Designing a nanobody against an HxlR-type helix-turn-helix protein

The starting design was a 114-residue nanobody modelled against an HTH hxlR-type domain-containing protein from Bacillales. All structures and binding outcomes described here came from computational prediction, not experiment. Residues are numbered sequentially along each chain, without an antibody numbering scheme.

Target: MNPQLCRVDDALQILVGKWKPIILLHLLEEDTLRFSELKRLIPGITQKMLTNQLRDLEEEDIIERVVYPVVPPKVEYSITEYGRTLHPILDAMHAWGTNHLQRKEAKHK

Starting design: QVQLVESGGGLVQVGGSLRLSCVVSGSISILLDLGWYRQAPGKRREMVADIDEDLDTRYAGSVKGRFTISRDNAKKTSYLQMNNVKPEDTGVYYCRLRGRGVYWGQGTQVTVSS

Backbone model:
């Protein structure tokens, strides 16, 4: 891989946010969620921050936002087929992070 | 396996009433939303009514005041009471469950005749 042509930073721009990996993992597990359900599943996230994170992911076609024309309106969020391609990447990051933490804990014993 | 089975469809005269039922069966313990959708020939499937786990309901404007959605959690069943039906209510009615995944029934035909 030529480092000057590496697109890893473009992938990181999508995944490096305090909340985006966690949002995507919940959508991968639950399939379809409402805004209030996502907020409840992610302790510490504010309504403004969740709104911004979801907008960013929608703009990149990683998630889909569906508005149903009923009264009151119903809005659902789902991961797209394109977004599901991030699943192996998130799994690898989790596995590496788990191993790294265990290594750190072994050093402090 | 999770299955949704609709019943109660059929022929009904304009201004009449019909009650649809949807029974959820299989290995599912979480039932969040139970909804009804319909599709007329040549049109997209549209939401008709929805009821969540808190019993809050939502209706399409075209059916509000005429249709009533309800649920019986002990029986894992949703009901759509259709009153004062109109020709534009004709279509295939699908039950939808949201709860650790999204599930659909096979549909039941409703035909409104004069």
């Amino acid at each position: 891989m030529n480092p000057q042509l590496c697109r890893v930073d473009d992938a990181l721009q999508i995944l490096v946010g305090k909340w985006k990996p966690i949002i995507l993992l919940h959508l991968l597990e639950e399939d379809t969620l409402r805004f209030s359900e996502l907020k409840r599943l992610i302790p510490g996230i504010t309504q403004k921050m969740l709104t911004n994170q979801l907008r960013d992911l929608e703009e990149e076609d990683i998630i889909e936002r569906v508005v149903y024309p009923v009264v009151p309106p119903k809005v659902e969020y789902s991961i797209t087929e394109y977004g599901r391609t991030l699943h192996p990447i998130l799994d690898a990051m989790h596995a590496w992070g788990t191993n790294h933490l265990q290594r750190k804990e072994a050093k402090h014993k | 396996q999770v299955q949704l089975v609709e019943s109660g469809g059929g022929l009904v005269q304009v201004g009449g009433s019909l009650r649809l039922s949807c029974v959820v069966s299989g290995s599912i313990s979480i039932l969040l939303d139970l909804g009804w959708y319909r599709q007329a020939p040549g049109k997209r499937r549209e939401m008709v009514a929805d009821i969540d786990e808190d019993l809050d309901t939502r209706y399409a404007g075209s059916v509000k005041g005429r249709f009533t959605i309800s649920r019986d959690n002990a029986k894992k069943t949703s009901y759509l009471q259709m009153n004062n039906v109109k020709p534009e209510d004709t279509g295939v009615y699908y039950c939808r469950l949201r709860g650790r995944g999204v599930y659909w029934g096979q549909g039941t035909q409703v035909t409104v005749s004069s």

The nanobody sat across two regions of the target, one around Thr32 to Glu37 and the other running from Tyr68 through a loop to Glu76. Binder Asp33 and Asp50 formed salt bridges with target Lys74, and binder Asp52 with target Arg34. Binder Arg96 and Arg98 both paired with target Glu76, and Arg98 also with Glu37. The framework's Tyr37 and Met47 rested on target Tyr68, while binder Arg58 and Tyr59 met the loop. Each variant was made from, and compared with, the best design so far, called the working design.

1. The first variant changed arginine 58 to aspartate in CDR2. The arginine had lain against target Val70, Val71, Pro72 and Lys74, close to Arg34, and hydrogen-bonded to the backbone of Pro72 and Pro73. Predicted affinity fell sharply. No reliable binding mode emerged, perhaps because a short, charged side chain could not cover this largely nonpolar loop.

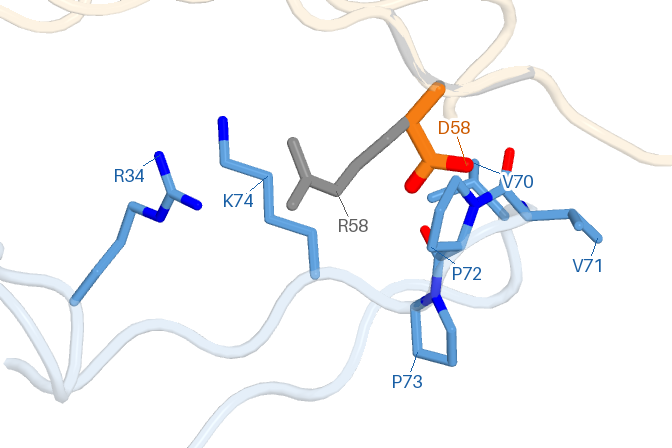
Arginine 58 to aspartate, overlaid on the earlier pose near target Arg34 and Val70 to Lys74, with the old side chain gray, the new one orange and target residues blue. Throughout, dashed lines are the polar contacts of just the one model drawn; a bond that most other predictions lack is treated as absent in the text.

2. Next came leucine 32 to phenylalanine, tyrosine 59 to tryptophan and arginine 96 to tyrosine. Leu32 had grazed target Glu37, Tyr59 had made a backbone hydrogen bond with Val71, and Arg96 had paired with Glu76. The combination was predicted to destabilize the complex greatly, leaving the placement uncertain. Losing the Glu76 salt bridge was a plausible cause, though no mutation was isolated.

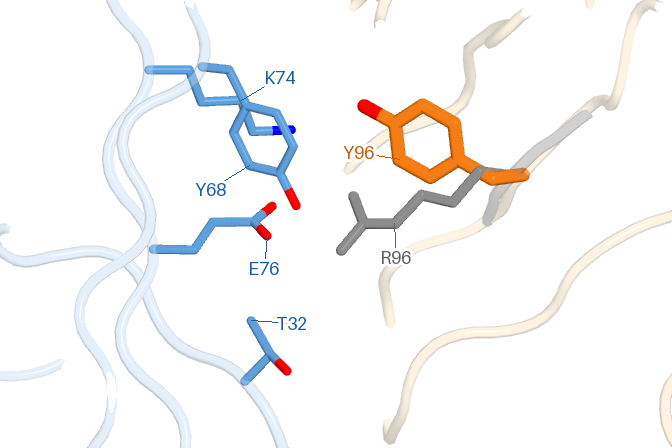
Arginine 96 to tyrosine, overlaid on the earlier pose near target Tyr68, Lys74 and Glu76.

3. This variant combined leucine 32 to isoleucine, aspartate 52 to phenylalanine and arginine 100 to lysine. Asp52 had bridged to target Arg34, whereas Leu32 only brushed Glu37, and Arg100 only brushed Glu29 and Glu30. Predicted affinity dropped steeply, and the nanobody could not be placed with confidence. Two mutations were conservative, so suspicion fell on the lost charge at position 52.

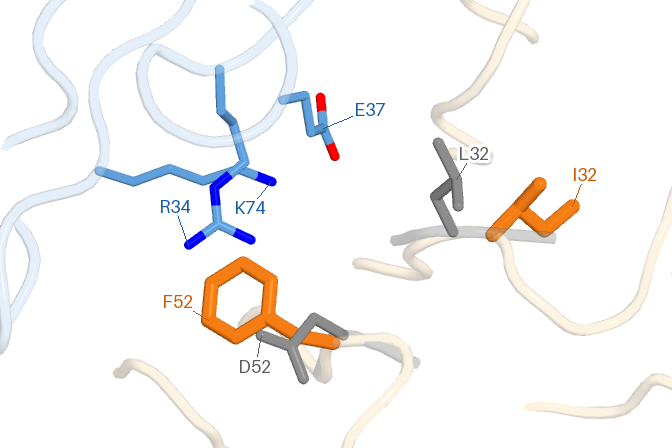
Aspartate 52 to phenylalanine and leucine 32 to isoleucine, overlaid on the earlier pose near target Arg34, Glu37 and Lys74.

4. A single CDR2 mutation, aspartate 56 to asparagine, altered a residue with no lasting contact with the target. Predicted affinity rose, and this became the working design. The asparagine made no steady contact either, so the contacts did not explain the gain.

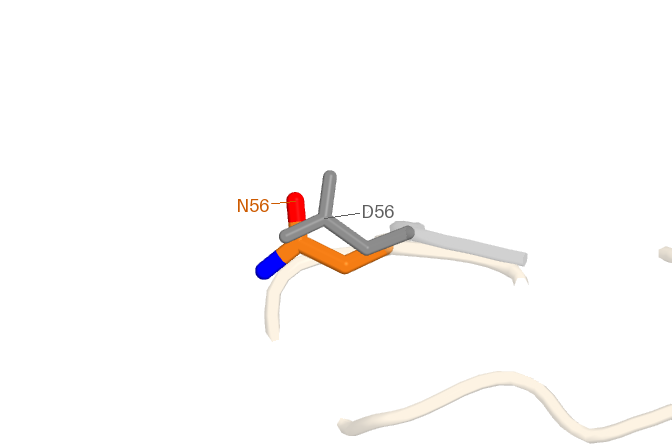
Aspartate 56 to asparagine, with no target residue close enough to draw.

5. Here the mutations were aspartate 33 to phenylalanine, arginine 98 to lysine and glycine 99 to serine. Asp33 had paired with target Lys74. Arg98 had bridged to Glu37 and Glu76 and held Thr32 by packing and a backbone hydrogen bond, while Gly99 had no steady partner. The variant was predicted to destabilize the complex. The nanobody shifted, putting Phe33 against target Glu30 and Leu33, Lys98 against His26, Glu29, Glu30 and Leu41, and Ser99 just within reach of Leu41. These contacts apparently did not make up for the original charge pairs.

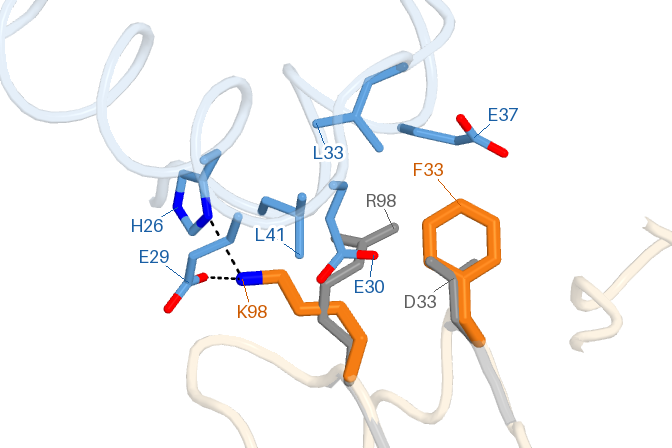
Arginine 98 to lysine and aspartate 33 to phenylalanine, with the old binder overlaid on the new pose near target His26, Glu29, Glu30, Leu33 and Leu41.

6. Threonine 57 to glycine, arginine 96 to glutamine and glycine 101 to leucine were tried together. Thr57 had skimmed target Val71 and Pro72, Gly101 had skimmed Glu30 and Asp31, and Arg96 had paired with Glu76. A large fall in predicted affinity followed, with no dependable pose. Neutral glutamine could not form the salt bridge, although adding and removing glycines might also have disturbed the loops.

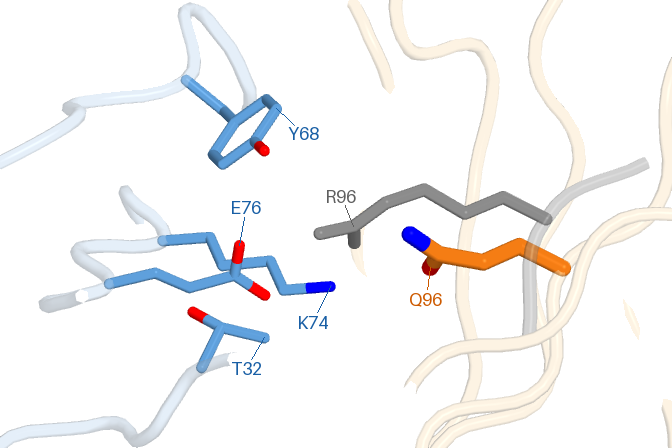
Arginine 96 to glutamine near target Tyr68, Lys74 and Glu76.

7. Aspartate 52 to asparagine changed only the binder's partner for target Arg34. This was predicted to destabilize the complex severely, and the binding mode became uncertain. Asparagine has nearly the shape of aspartate but no charge, which suggested that the charge mattered.

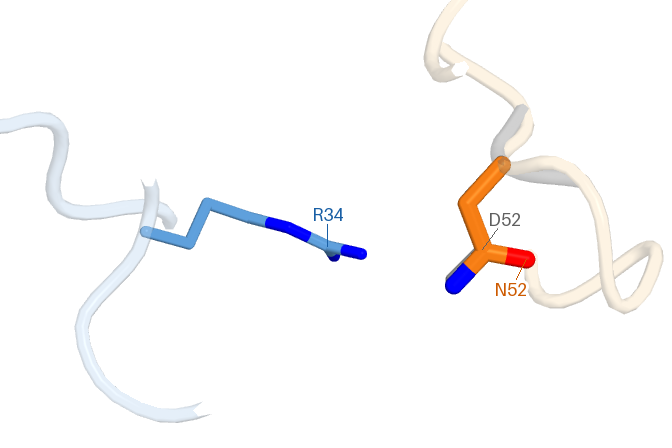
Aspartate 52 to asparagine, overlaid on the earlier pose beside target Arg34.

8. The next variant carried aspartate 50 to serine, aspartate 52 to tyrosine and arginine 100 to glutamine. In the working design these residues formed salt bridges with target Lys74, with Arg34, and with Glu29 and Glu30, respectively. Predicted affinity plunged, and no trustworthy pose remained. All three charges were gone, though the loss at position 52 might have sufficed.

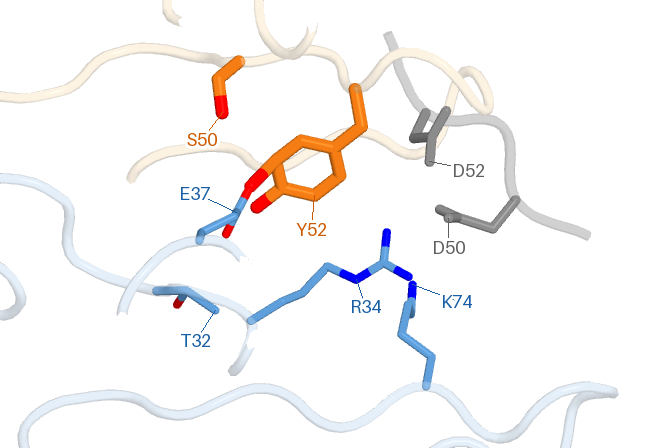
Aspartate 52 to tyrosine and aspartate 50 to serine near target Arg34 and Lys74.

9. Aspartate 33 to phenylalanine was then made alone, at a CDR1 residue that paired with target Lys74 and lay near Glu76. Predicted affinity fell a long way. The nanobody again moved, with the ring against target Glu30, Leu33 and Glu37. Nonpolar contact there seemed a poor substitute for the salt bridge.

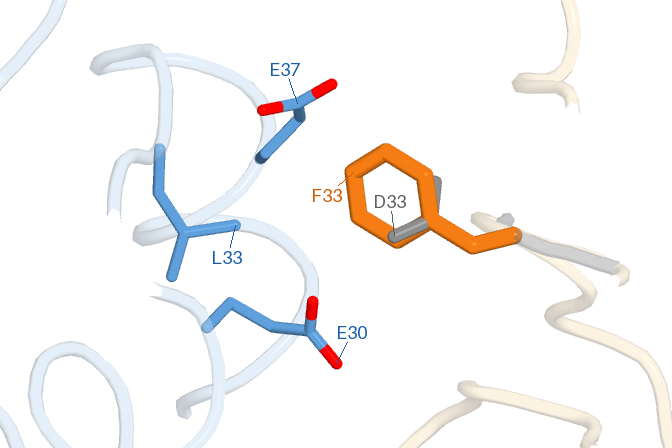
Aspartate 33 to phenylalanine, with the old binder overlaid on the new pose near target Glu30, Leu33 and Glu37.

10. With aspartate 52 to threonine, a small hydroxyl-bearing residue replaced the partner of target Arg34. The result was a steep decline in predicted affinity and an unresolved placement. As with asparagine, polarity without charge appeared insufficient.

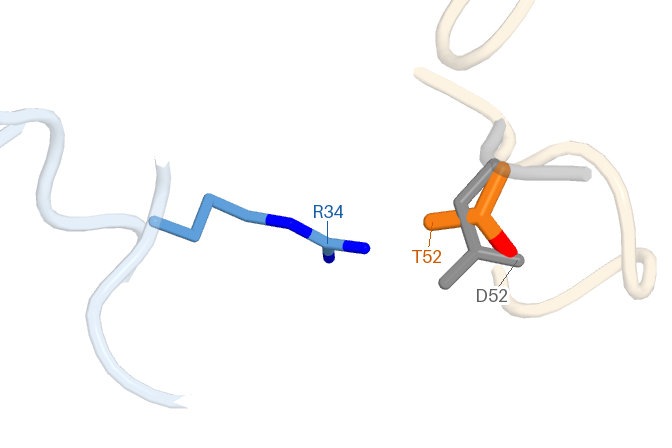
Aspartate 52 to threonine, overlaid on the earlier pose beside target Arg34.

11. Aspartate 33 to serine revisited the residue paired with target Lys74. The mutation was predicted to destabilize the complex greatly, and no convincing pose was found. Since both a small and a large neutral residue fared badly, the missing charge was a likelier cause than crowding.

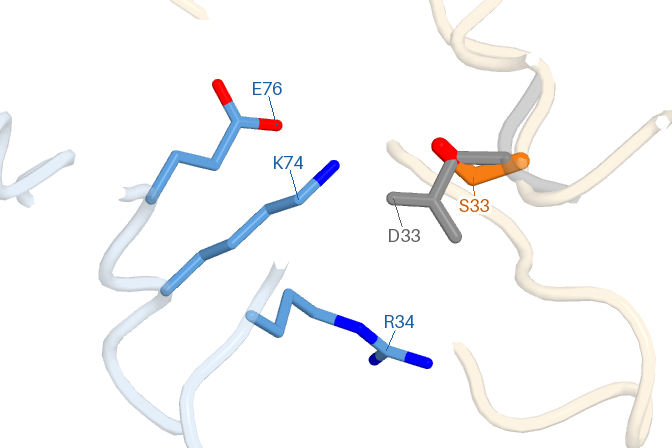
Aspartate 33 to serine, overlaid on the earlier pose near target Arg34, Lys74 and Glu76.

12. CDR3 received arginine 96 to lysine, arginine 98 to leucine and glycine 101 to serine. Both arginines had bridged to target Glu76, Arg98 had also engaged Glu37 and Thr32, and Gly101 had grazed Glu30 and Asp31. Predicted affinity fell heavily, and the pose was left in doubt. Leucine could not reproduce the polar contacts of Arg98, so lysine at position 96 could not be judged separately.

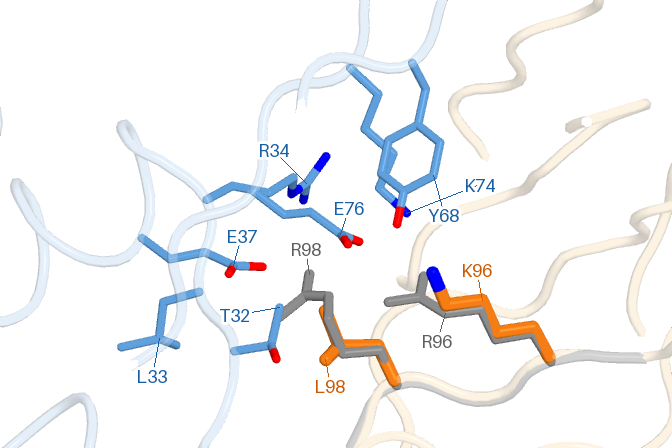
Arginine 98 to leucine and arginine 96 to lysine, overlaid on the earlier pose near target Thr32, Glu37 and Glu76.

13. Arginine 58 to tryptophan replaced the side chain lying along the target's Val70 to Lys74 stretch, near Arg34. This was predicted to stabilize the complex, and it became the working design. The indole rested against target Arg34, Val70, Pro72 and Lys74, without the arginine's hydrogen bonds. Binder Asp50 kept its Lys74 salt bridge but packed less against it and lay near Glu76. A broad ring probably covered the loop well while removing repulsion from Arg34. Aspartate had removed that repulsion too, but offered no such surface.

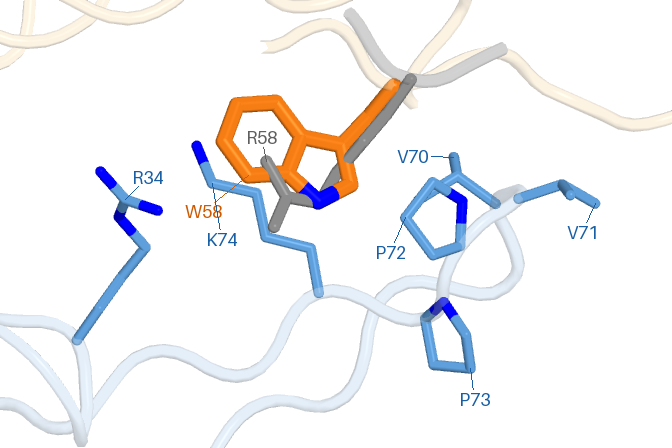
Arginine 58 to tryptophan near target Arg34, Val70, Pro72 and Lys74.

14. Tryptophan 58 to tyrosine put a smaller ring in place of the one touching target Arg34, Val70, Pro72 and Lys74. Predicted affinity was essentially unchanged, and tryptophan stayed. Tyrosine kept the last three contacts and hydrogen-bonded to Arg34, while binder Asp50 regained its packing on Lys74. Either aromatic residue seemed to serve.

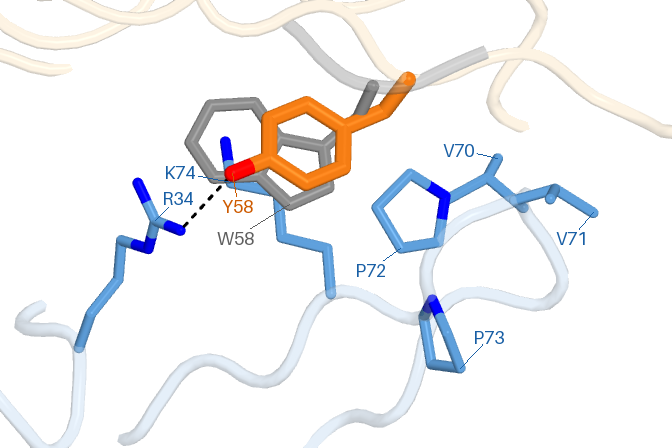
Tryptophan 58 to tyrosine near target Arg34, Val70, Pro72 and Lys74.

15. Aspartate 50 to glutamate, aspartate 52 to arginine and arginine 96 to threonine altered the partners of target Lys74, Arg34 and Glu76, respectively. Together they were predicted to destabilize the complex severely, with no credible placement. An arginine facing Arg34 would likely be repelled, and threonine could not pair with Glu76, so little was learned about glutamate at position 50.

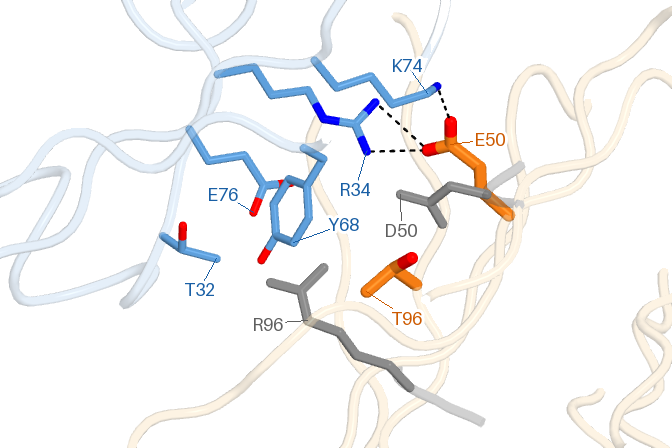
Aspartate 50 to glutamate and arginine 96 to threonine near target Lys74 and Glu76.

16. Leucine 32 to lysine, tyrosine 59 to phenylalanine and valine 102 to isoleucine touched all three CDRs. Leu32 had brushed target Glu37, Tyr59 had bonded to Val71 through its backbone, and Val102 had brushed Asp31 and Thr32. Predicted affinity rose, and all three entered the working design. Lys32 formed a salt bridge with target Glu30, Ile102 settled against Thr32, and Phe59 retained the backbone bond. Either new contact might have helped, but no single mutation could be credited.

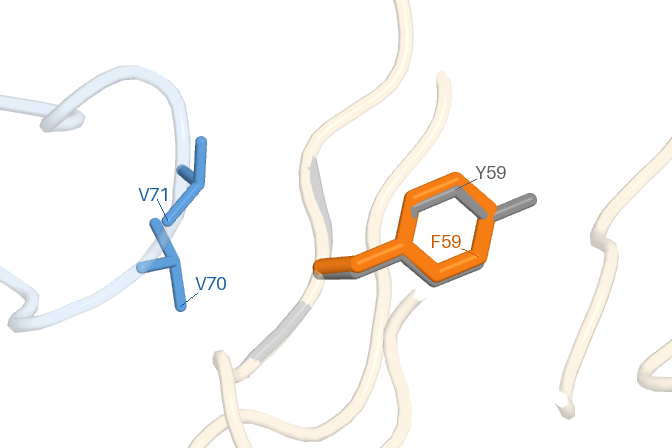
Tyrosine 59 to phenylalanine beside target Val70 and Val71.

17. Aspartate 33 to glycine removed a side chain that paired with target Lys74 while lying near the like charges of Glu37 and Glu76. Predicted affinity dropped markedly. Glycine made no lasting contact, and binder Lys32 and Arg100 both lost their salt bridges to target Glu30. The aspartate may therefore have helped position its neighbors as well.

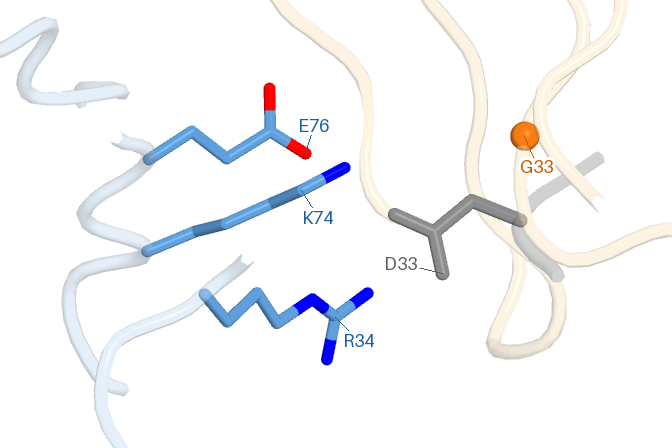
Aspartate 33 to glycine near target Arg34, Lys74 and Glu76.

18. Glycine 101 to isoleucine added a side chain where CDR3 had only skimmed target Glu30 and Asp31. Predicted affinity held about level, so glycine was retained. Ile101 leaned on target Asp31, and binder Arg100 gained a backbone hydrogen bond to it. However, Arg100 lost target Glu29 and binder Arg98 lost its bridge to Glu76, so gains and losses seemed to cancel.

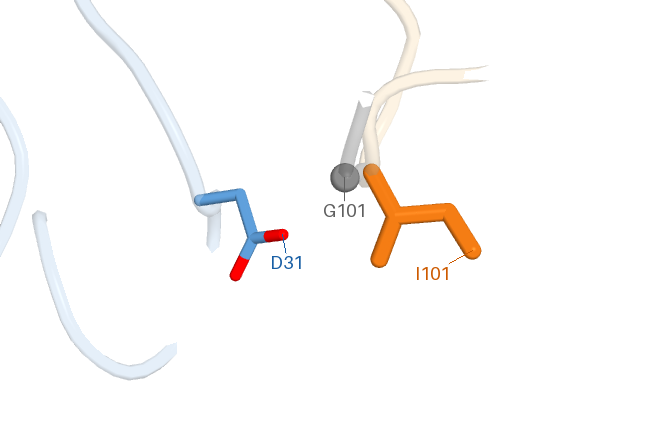
Glycine 101 to isoleucine beside target Asp31.

The best design overall was variant 16, carrying Lys32, Asn56, Trp58, Phe59 and Ile102. Its predicted affinity was far above that of the starting design, and its interface was modelled with confidence.

Final design: QVQLVESGGGLVQVGGSLRLSCVVSGSISILKDLGWYRQAPGKRREMVADIDEDLNTWFAGSVKGRFTISRDNAKKTSYLQMNNVKPEDTGVYYCRLRGRGIYWGQGTQVTVSS

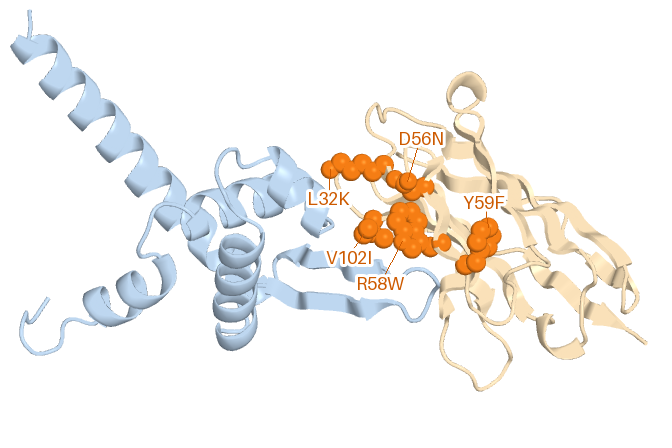
The final complex, with the target pale blue, the binder pale orange and side chains that differ from the start as orange spheres.

The predictions favored a binder that matched this target's mixed charges. Aspartates at binder positions 33 and 52, facing target Lys74 and Arg34, had the firmest support, since every replacement tried was unfavorable. Binder Asp50, Arg96 and Arg98 completed the network with target Lys74, Glu76 and Glu37, and Arg100 reached Glu29 and Glu30. These also appeared worth keeping, though they were changed only in combinations.

Against the target's valine- and proline-rich loop, the predictions favored tryptophan or tyrosine at binder position 58, beside a backbone hydrogen bond from position 59 and framework packing on target Tyr68. Neutral asparagine was preferred at position 56, and Lys32, Phe59 and Ile102 were favored as a set. The changes to avoid were neutralizing or reversing the central salt-bridge partners and placing a short acidic residue against the loop.